# Mutating a minibinder against a putative cysteine synthase

The target was a putative cysteine synthase from *Sinorhizobium fredii*.

Target sequence: MLHTTVTQLIGQTPVMSIDVPGRNATLVLKIEKNNPGGSMKDRMARSMVIAALQDGRLPPGGTIVESSSGNTGTGLALAALEFGLRFIAVVDHHAAPDKIRMMRALGAEIRYVEGDFREDEVAVVERQRLAAQLGAQLPGALFMNQSDNPANPEGYTGLVDELVAQLPDGIDAFVGCVGTGGSMTGISQRLKRNNPAVRTIAVEPAGSIVFGKPGHPYYQSGTGTPAGDEVGKVLDYGCIDEGVQVTDTQAFETARYIARRKGLLVGGSTGGAIYKALEFIGAGKLTGTVVTTVADGGEKYLGTIFDEEWMAKRRLLDPAIAAQLDGWLFGKARAA

Starting binder sequence: SPRELFELAYEYLLMGRFEEALKILEEVVKINPDHPRALYAIAAVHFLLGNTEKSIETFERAIEVDPSNVLYWAWLAYLLWLTGRPEEARKVLEEGLQRFPESERLKELLERLKKE

Structure prediction before any mutation:
Amino acid sequence: MLHTTVTQLIGQTPVMSIDVPGRNATLVLKIEKNNPGGSMKDRMARSMVIAALQDGRLPPGGTIVESSSGNTGTGLALAALEFGLRFIAVVDHHAAPDKIRMMRALGAEIRYVEGDFREDEVAVVERQRLAAQLGAQLPGALFMNQSDNPANPEGYTGLVDELVAQLPDGIDAFVGCVGTGGSMTGISQRLKRNNPAVRTIAVEPAGSIVFGKPGHPYYQSGTGTPAGDEVGKVLDYGCIDEGVQVTDTQAFETARYIARRKGLLVGGSTGGAIYKALEFIGAGKLTGTVVTTVADGGEKYLGTIFDEEWMAKRRLLDPAIAAQLDGWLFGKARAA
Amino acid sequence: SPRELFELAYEYLLMGRFEEALKILEEVVKINPDHPRALYAIAAVHFLLGNTEKSIETFERAIEVDPSNVLYWAWLAYLLWLTGRPEEARKVLEEGLQRFPESERLKELLERLKKE
């Protein structure tokens, strides 16, 4: 189909399979890194902006505001450009310079929070406060508020419709990362509406508090809820059959493994989801068609996950992970 | 029903399936010509598809159906301004401000037009 706008290029992403014949399973990767903004967040960004325009909260030529220096910020910058809006991205001093440059290239205005933050401290609360303040005080402005915006999970219903068309023999399980809860909720609710028997497994970083475990620092970006922050209000625990944690080492070594074995550069959260999907397959807990998303590309992590020195300095390297993955992919199921 | 059709079209809008949404919205308007949300959605979709003249025409029709919605006046003026018709945009804003003298939205657009 010939499209006339960039926002029409969001979605219709391909799938790729990894057969696990010794385990009676196929791992299917939904390639969301192929969206024009580079991540699945393009879907929710478009959805939130359209909803706000349609219900009159956002006027023509208005301003959208959000706390993000990552994939949500890029998706909103793209949507703002296409819909003739201003976008103010609220960031802190930990924001990666290349992520800031990308948002600026798409016309975003950058607003930094003020204050002294330790090198290992994330200013999520202060960013959200400033974003809410700007949305309330600037004429014609609206804080998108992805964590509490129902158009966030609603932006993923199209992803599920694509999967159903691409996988006509059915979907037995979905393994997805949980950050705000938007994609996990939107995908899981739609899948279960189509087939109530589908298994849905949410993956969070070790140190994330989404499923009630103690909080501690972690390196996985774009996923989890750190200590001191609130779990996204859009998260529907009722559509999640199981919540599990994945360590940074497990996630990042898996991303490196998939790059070497499949030529697919995936982000850290994708590595975590693949690790847990294969672990469940290897344990015989999941069979059939198991879907996960490649939420963003590894190209964004060349200076971190794919940098041996960066990984070694943080003690994240573990060659045993590749051996575990080999065992799950190429070993046979022992219980029948 | 027009309500069920509109809800389906709205789902397609959120998915970015604009042409499919437009077909359904036009059916809604055939059944109920004064459906205010459908006219607004049609006008917005035409803008998003680059059909700016159709968007302008549809906002003009939306104002005829419901002249009390200040957002239609703001959109029409904005689109006229974007397409190089600033005199028409100013007239729309001035007429809108007669109806909505306290509208900060219309005042803001008028100030932006004066600067450019």

All structures and outcomes were computed rather than measured, with each effect judged by comparing predicted interfaces.

## Round 1: R3E + I24R + L48W

With R3E + I24R + L48W, the complex was predicted to form about as readily as before. On binder helix 3, L48 had touched only target F83, whereas tryptophan also reached target I50, L53 and Q54. Binder positions 3 and 24 made no lasting contact in either form.

Meanwhile, binder Y40, A74 and Y78 lost contacts with target L53, P60 and G84, respectively, which may have offset the larger ring's reach. The starting sequence remained the working design.

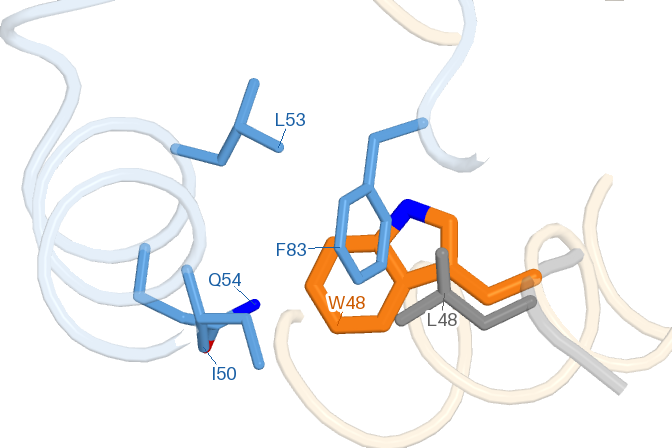
L48W beside target I50, L53, Q54 and F83, with the old side chain in gray, the new one in orange and target residues in blue. Throughout, dashed lines are the polar contacts of just the one model drawn; the text follows the consensus of the predictions, so the two can differ.

## Round 2: A41N + Y78F

Predicted binding after A41N + Y78F was probably weaker. On binder helix 3, A41 had only grazed target Q54, and asparagine formed a hydrogen bond to it. On helix 5, F78 kept a ring against target P60 and G61 and touched G84, but lacked the hydroxyl that had bonded to the G84 backbone.

One hydrogen bond was thus traded for another at the mutated sites, and neither mutation could be singled out. Both were dropped.

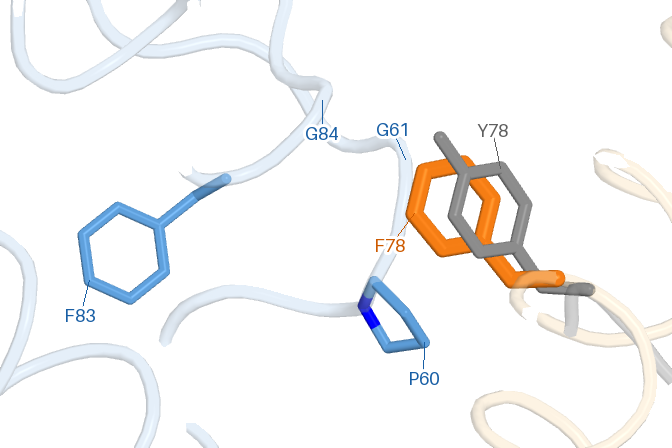
Y78F with target P60, G61, F83 and G84.

## Round 3: A41N + K115E

After A41N + K115E, modelled binding was worse than that of the working design. Binder N41 again bonded to target Q54, while position 115, on helix 7, stayed out of steady contact. Binder L13 and R105 gained contacts, and Y40 stopped resting against target L53.

These shifts did not readily explain the decline, but they showed that an added hydrogen bond need not improve a prediction. The pair was discarded.

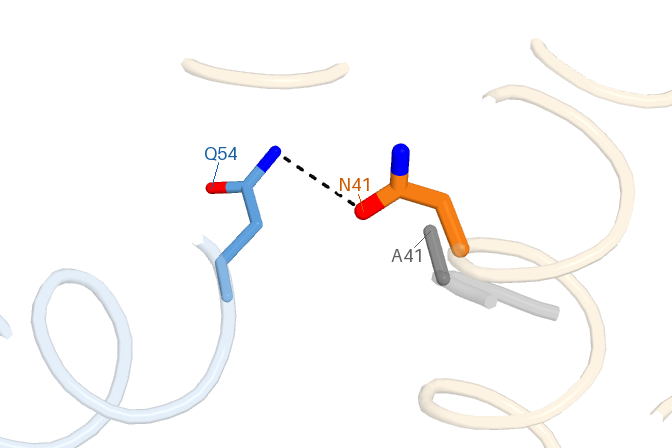
A41N next to target Q54.

## Round 4: A44L + Y78F + L82Y

For this binder, A44L + Y78F + L82Y was predicted to help binding greatly. On helix 3, the small A44 had scarcely reached target Q54, whereas leucine lay against both L53 and Q54. Binder F78 again exchanged its hydrogen bond to target G84 for simple contact, and position 82, on helix 5, had no steady partner before or after. Binder L13 and L48 also gained contact with target I50, and the L49 backbone bonded to target T4.

Leucine plausibly filled a gap beside the target helix and buried nonpolar surface, though it was never tested alone. All three mutations entered the working design.

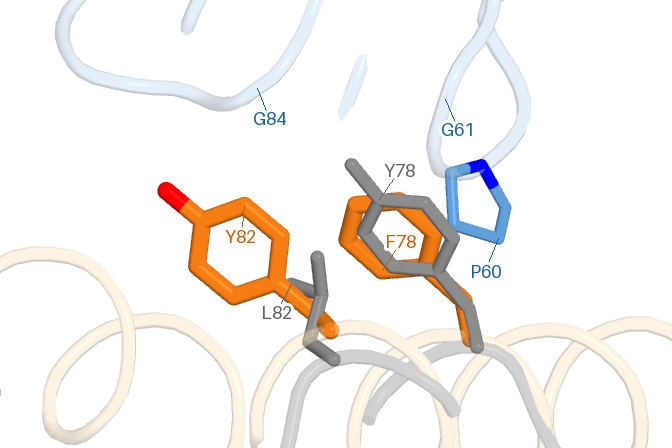
Y78F + L82Y with target P60, G61 and G84.

## Round 5: L48F + Y82R

Engineering in L48F + Y82R left the binder an essentially unchanged partner in the prediction. Binder F48 kept leucine's contacts with target I50 and F83 and added L53, a reasonable match between an aromatic ring and a hydrophobic patch. Binder R82 just brushed target G84, where tyrosine had made no steady contact. The wider coverage brought no net benefit in this pairing, so the working design stayed as it was.

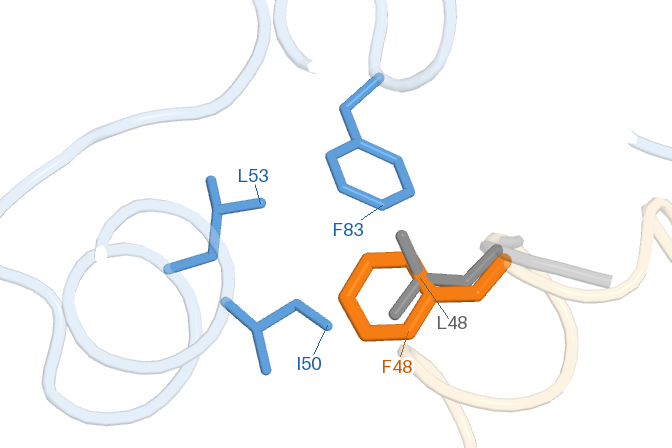
L48F with target I50, L53 and F83.

## Round 6: F18Y + W75Y

With F18Y + W75Y, the complex was expected to form far less readily. On binder helix 2, Y18 retained contact with target I50, touched Q8 and hydrogen-bonded to T7. On helix 5, W75 had spanned target L53 and P60, but the smaller tyrosine reached only P60.

Binder L13 also lost target I50 and Q54, binder R17 lost its salt bridge to target D161, and binder E11 sat near the similarly charged target E154. Lost hydrophobic cover, a hydroxyl that shifted the fit, or both could have been responsible. Neither mutation was kept.

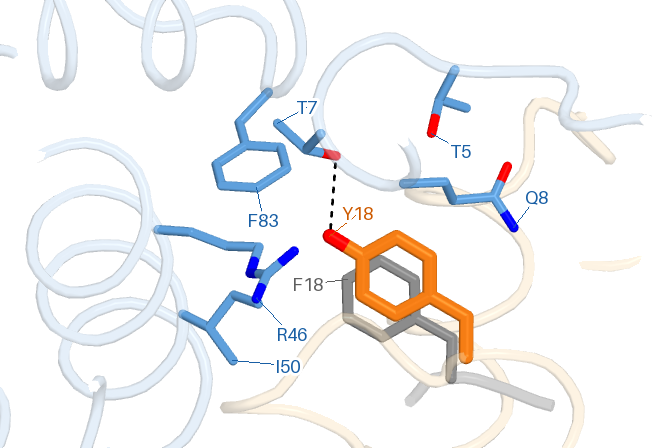
F18Y among target T5, T7, Q8, R46, I50 and F83.

## Round 7: L48F + F78W

Computed binding after L48F + F78W was stronger. Binder F48 again added target L53 to its contacts with I50 and F83. Binder W78 met the same target loop residues as phenylalanine had, namely P60, G61 and G84, while binder L13 lost touch with target I50 and Q54.

Glycines leave the backbone exposed, and a broad indole may cover such a surface better than a phenyl ring. The neutral result with L48F in round 5 also pointed toward W78, without isolating it. Both mutations were carried forward.

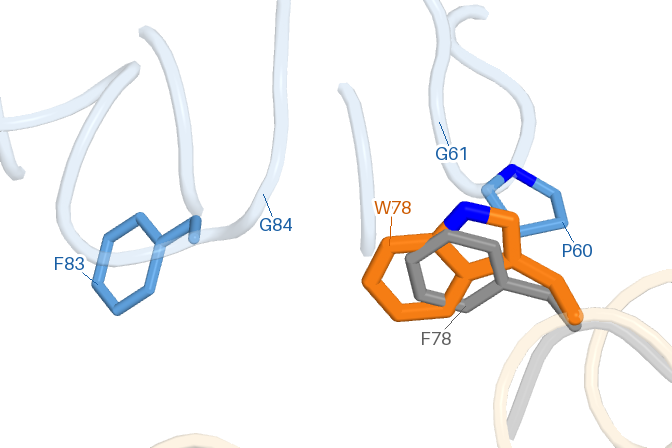
F78W with target P60, G61, F83 and G84.

## Round 8: L14N + F48I + E108W

After L14N + F48I + E108W, predicted binding fell below that of the working design. On binder helix 1, L14 had nestled among target S47, I50, A51 and E154, which the polar asparagine only skimmed. Binder I48 held on to target F83 but gave up I50 and L53. On helix 7, W108 extended glutamate's contact with target P139 to P59 and G140.

The likely reading was that new contact at the rim could not repay the loss of hydrophobic packing around target I50. The set was rejected.

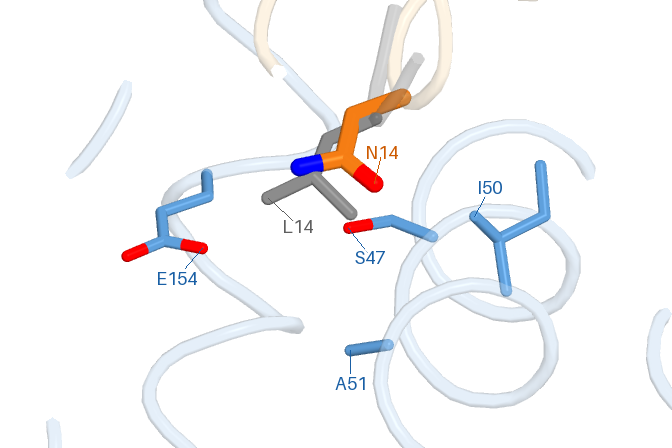
L14N with target S47, I50, A51 and E154.

## Round 9: W78F + W81Y

W78F + W81Y slightly hindered binding in the model. Binder F78 still covered target P60 and G61, but both it and binder Y82 lost contact with target G84. Position 81, also on helix 5, had no stable contact with either side chain. This fitted a modest advantage for the larger ring at 78, and the working design kept both tryptophans.

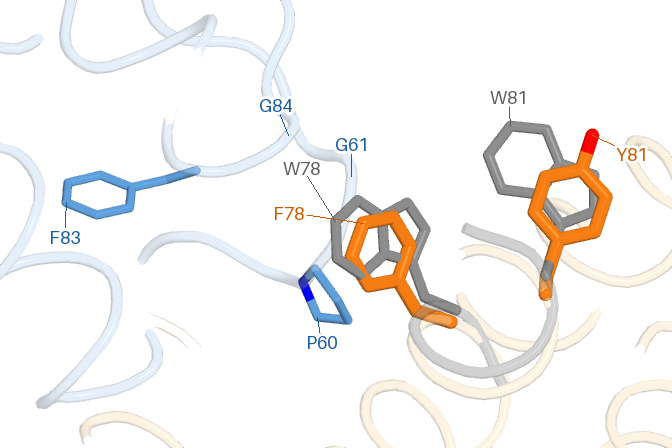
W78F + W81Y with target P60, G61, F83 and G84.

## Round 10: E11R + L109Y

With E11R + L109Y built in, the target was predicted to find the binder much the same partner. On binder helix 1, E11 had formed salt bridges with target R190 and R193, and arginine instead put a positive charge near R190. On helix 7, L109 had lacked a steady partner, whereas tyrosine touched target P60 and bonded to its backbone. Binder A74, Y82 and R112 lost contacts with the target loops.

Gains and losses may have cancelled, or the salt bridges may have contributed little. Neither mutation was adopted.

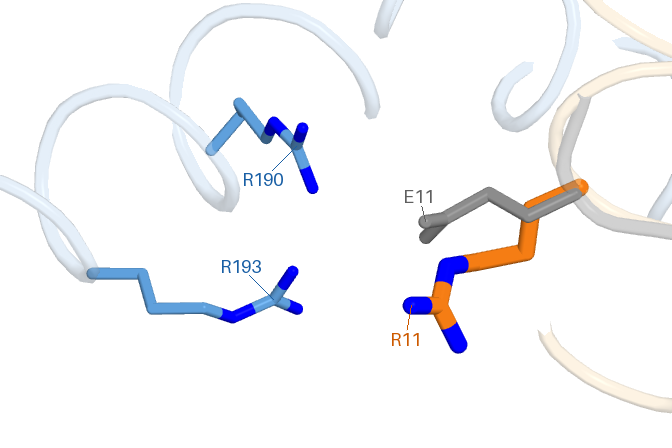
E11R with target R190 and R193.

## Round 11: E11K + W81Y + Y82R

After E11K + W81Y + Y82R, the complex was computed to form about as readily. Binder K11 gave up the target arginines for a salt bridge with target E154. Binder position 81 remained out of contact, and R82 only brushed target L81, E82 and G84, where tyrosine had rested on G84.

The target offered both charges near binder position 11, which may explain why reversal was tolerated here. The working design was unchanged.

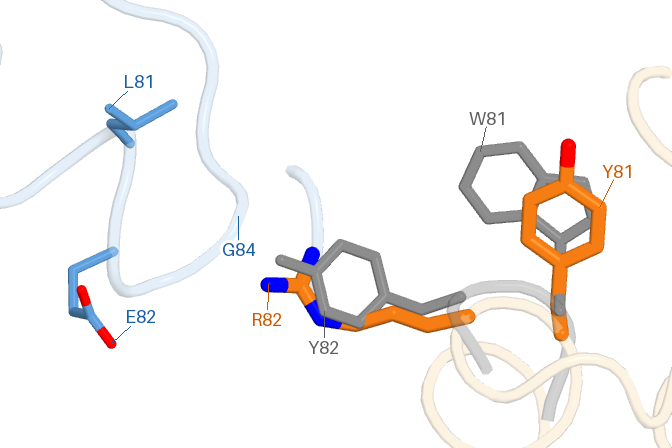
Y82R + W81Y with target L81, E82 and G84.

## Round 12: I24R + A41N + L49Q

Binding after I24R + A41N + L49Q was predicted to be stronger. Binder N41 replaced alanine's faint contact with a hydrogen bond to target Q54. On helix 3, Q49 kept leucine's backbone bond to target T4, and position 24, on helix 2, still had no steady partner. Binder L13 regained target I50 and Q54, and binder Y40 added a bond to the Q54 backbone.

A closer fit around target Q54 was one possible cause. However, A41N had appeared in the setbacks of rounds 2 and 3, so either its effect depended on the surrounding sequence or its companions mattered in ways their own contacts did not show. All three joined the working design.

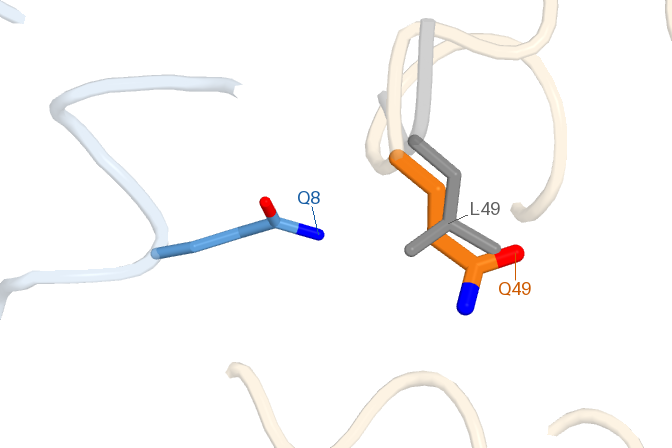
L49Q with target Q8.

## Round 13: L13M

Modelled binding after L13M was on par with that of the working design. On binder helix 1, leucine had touched target I50 and Q54, while methionine kept only I50. Binder Y40 lost its bond to the target Q54 backbone, and binder N41 settled against that residue. Another hydrophobic side chain of similar size appeared adequate, but L13 was retained.

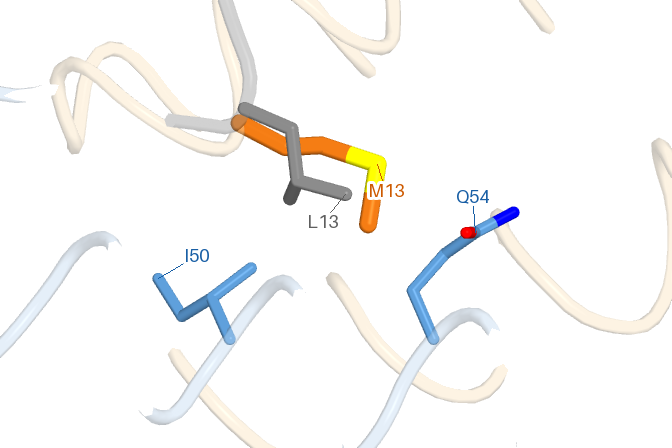
L13M with target I50 and Q54.

## Round 14: M15Y

M15Y was binding-neutral in the prediction. Like methionine, tyrosine on binder helix 1 lay against target T157 and G158 and bonded through its backbone to target R46, an interaction that requires no particular side chain. Binder E11 lost its bridge to target R190 and binder L13 lost its contacts, at no evident cost. M15 stayed.

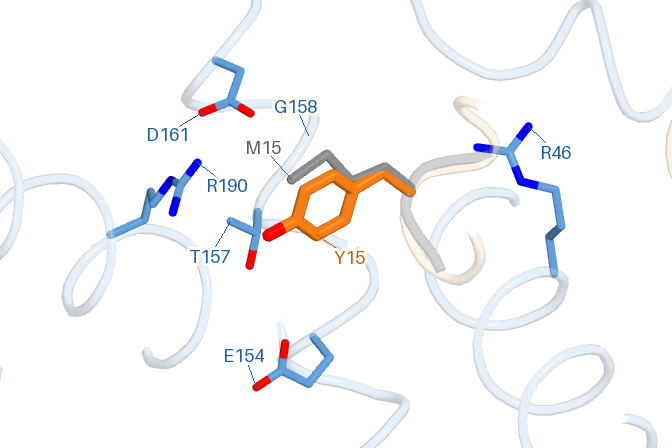
M15Y with target R46, E154, T157, G158, D161 and R190.

## The final design

The best design came from round 12 and carried I24R + A41N + A44L + L48F + L49Q + Y78W + L82Y. It was predicted to bind far better than the starting binder, with a confidently modelled interface.

Final binder sequence: SPRELFELAYEYLLMGRFEEALKRLEEVVKINPDHPRALYNIALVHFFQGNTEKSIETFERAIEVDPSNVLYWAWLAWLLWYTGRPEEARKVLEEGLQRFPESERLKELLERLKKE

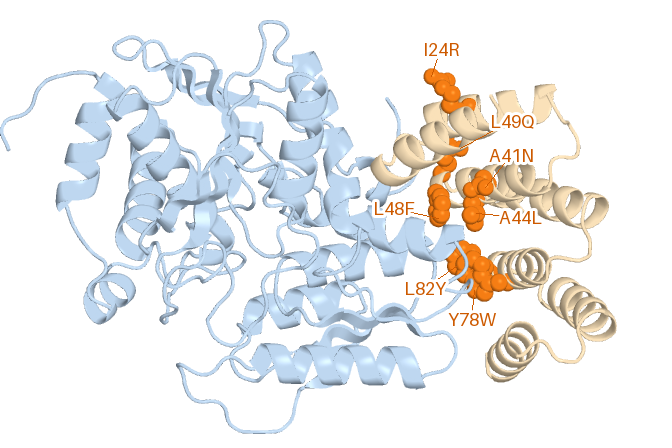
The whole final complex, with the target in pale blue, the binder in pale orange and side chains that differ from the start as orange spheres.

## What this target wants from a binder

The predictions favored hydrophobic cover over the target helix bearing I50, L53 and Q54, and over nearby F83. The best design supplied it with leucines at binder positions 14 and 44 and aromatic rings at 18, 47 and 48, while Y40 and N41 added hydrogen bonds. Over the target loops at P60, G61 and G84, the predictions favored broad rings, with tryptophan at binder positions 75 and 78. These preferences were inferred from combined mutations, and N41 accompanied a gain in only one setting.

Binder position 11 tolerated either charge in the combinations tried, 13 accepted methionine and 15 accepted tyrosine. The predictions disfavored sets that added polarity at 14 or 18 while shrinking the side chain at 48 or 75, even when those sets gained hydrogen bonds or contacts at the rim.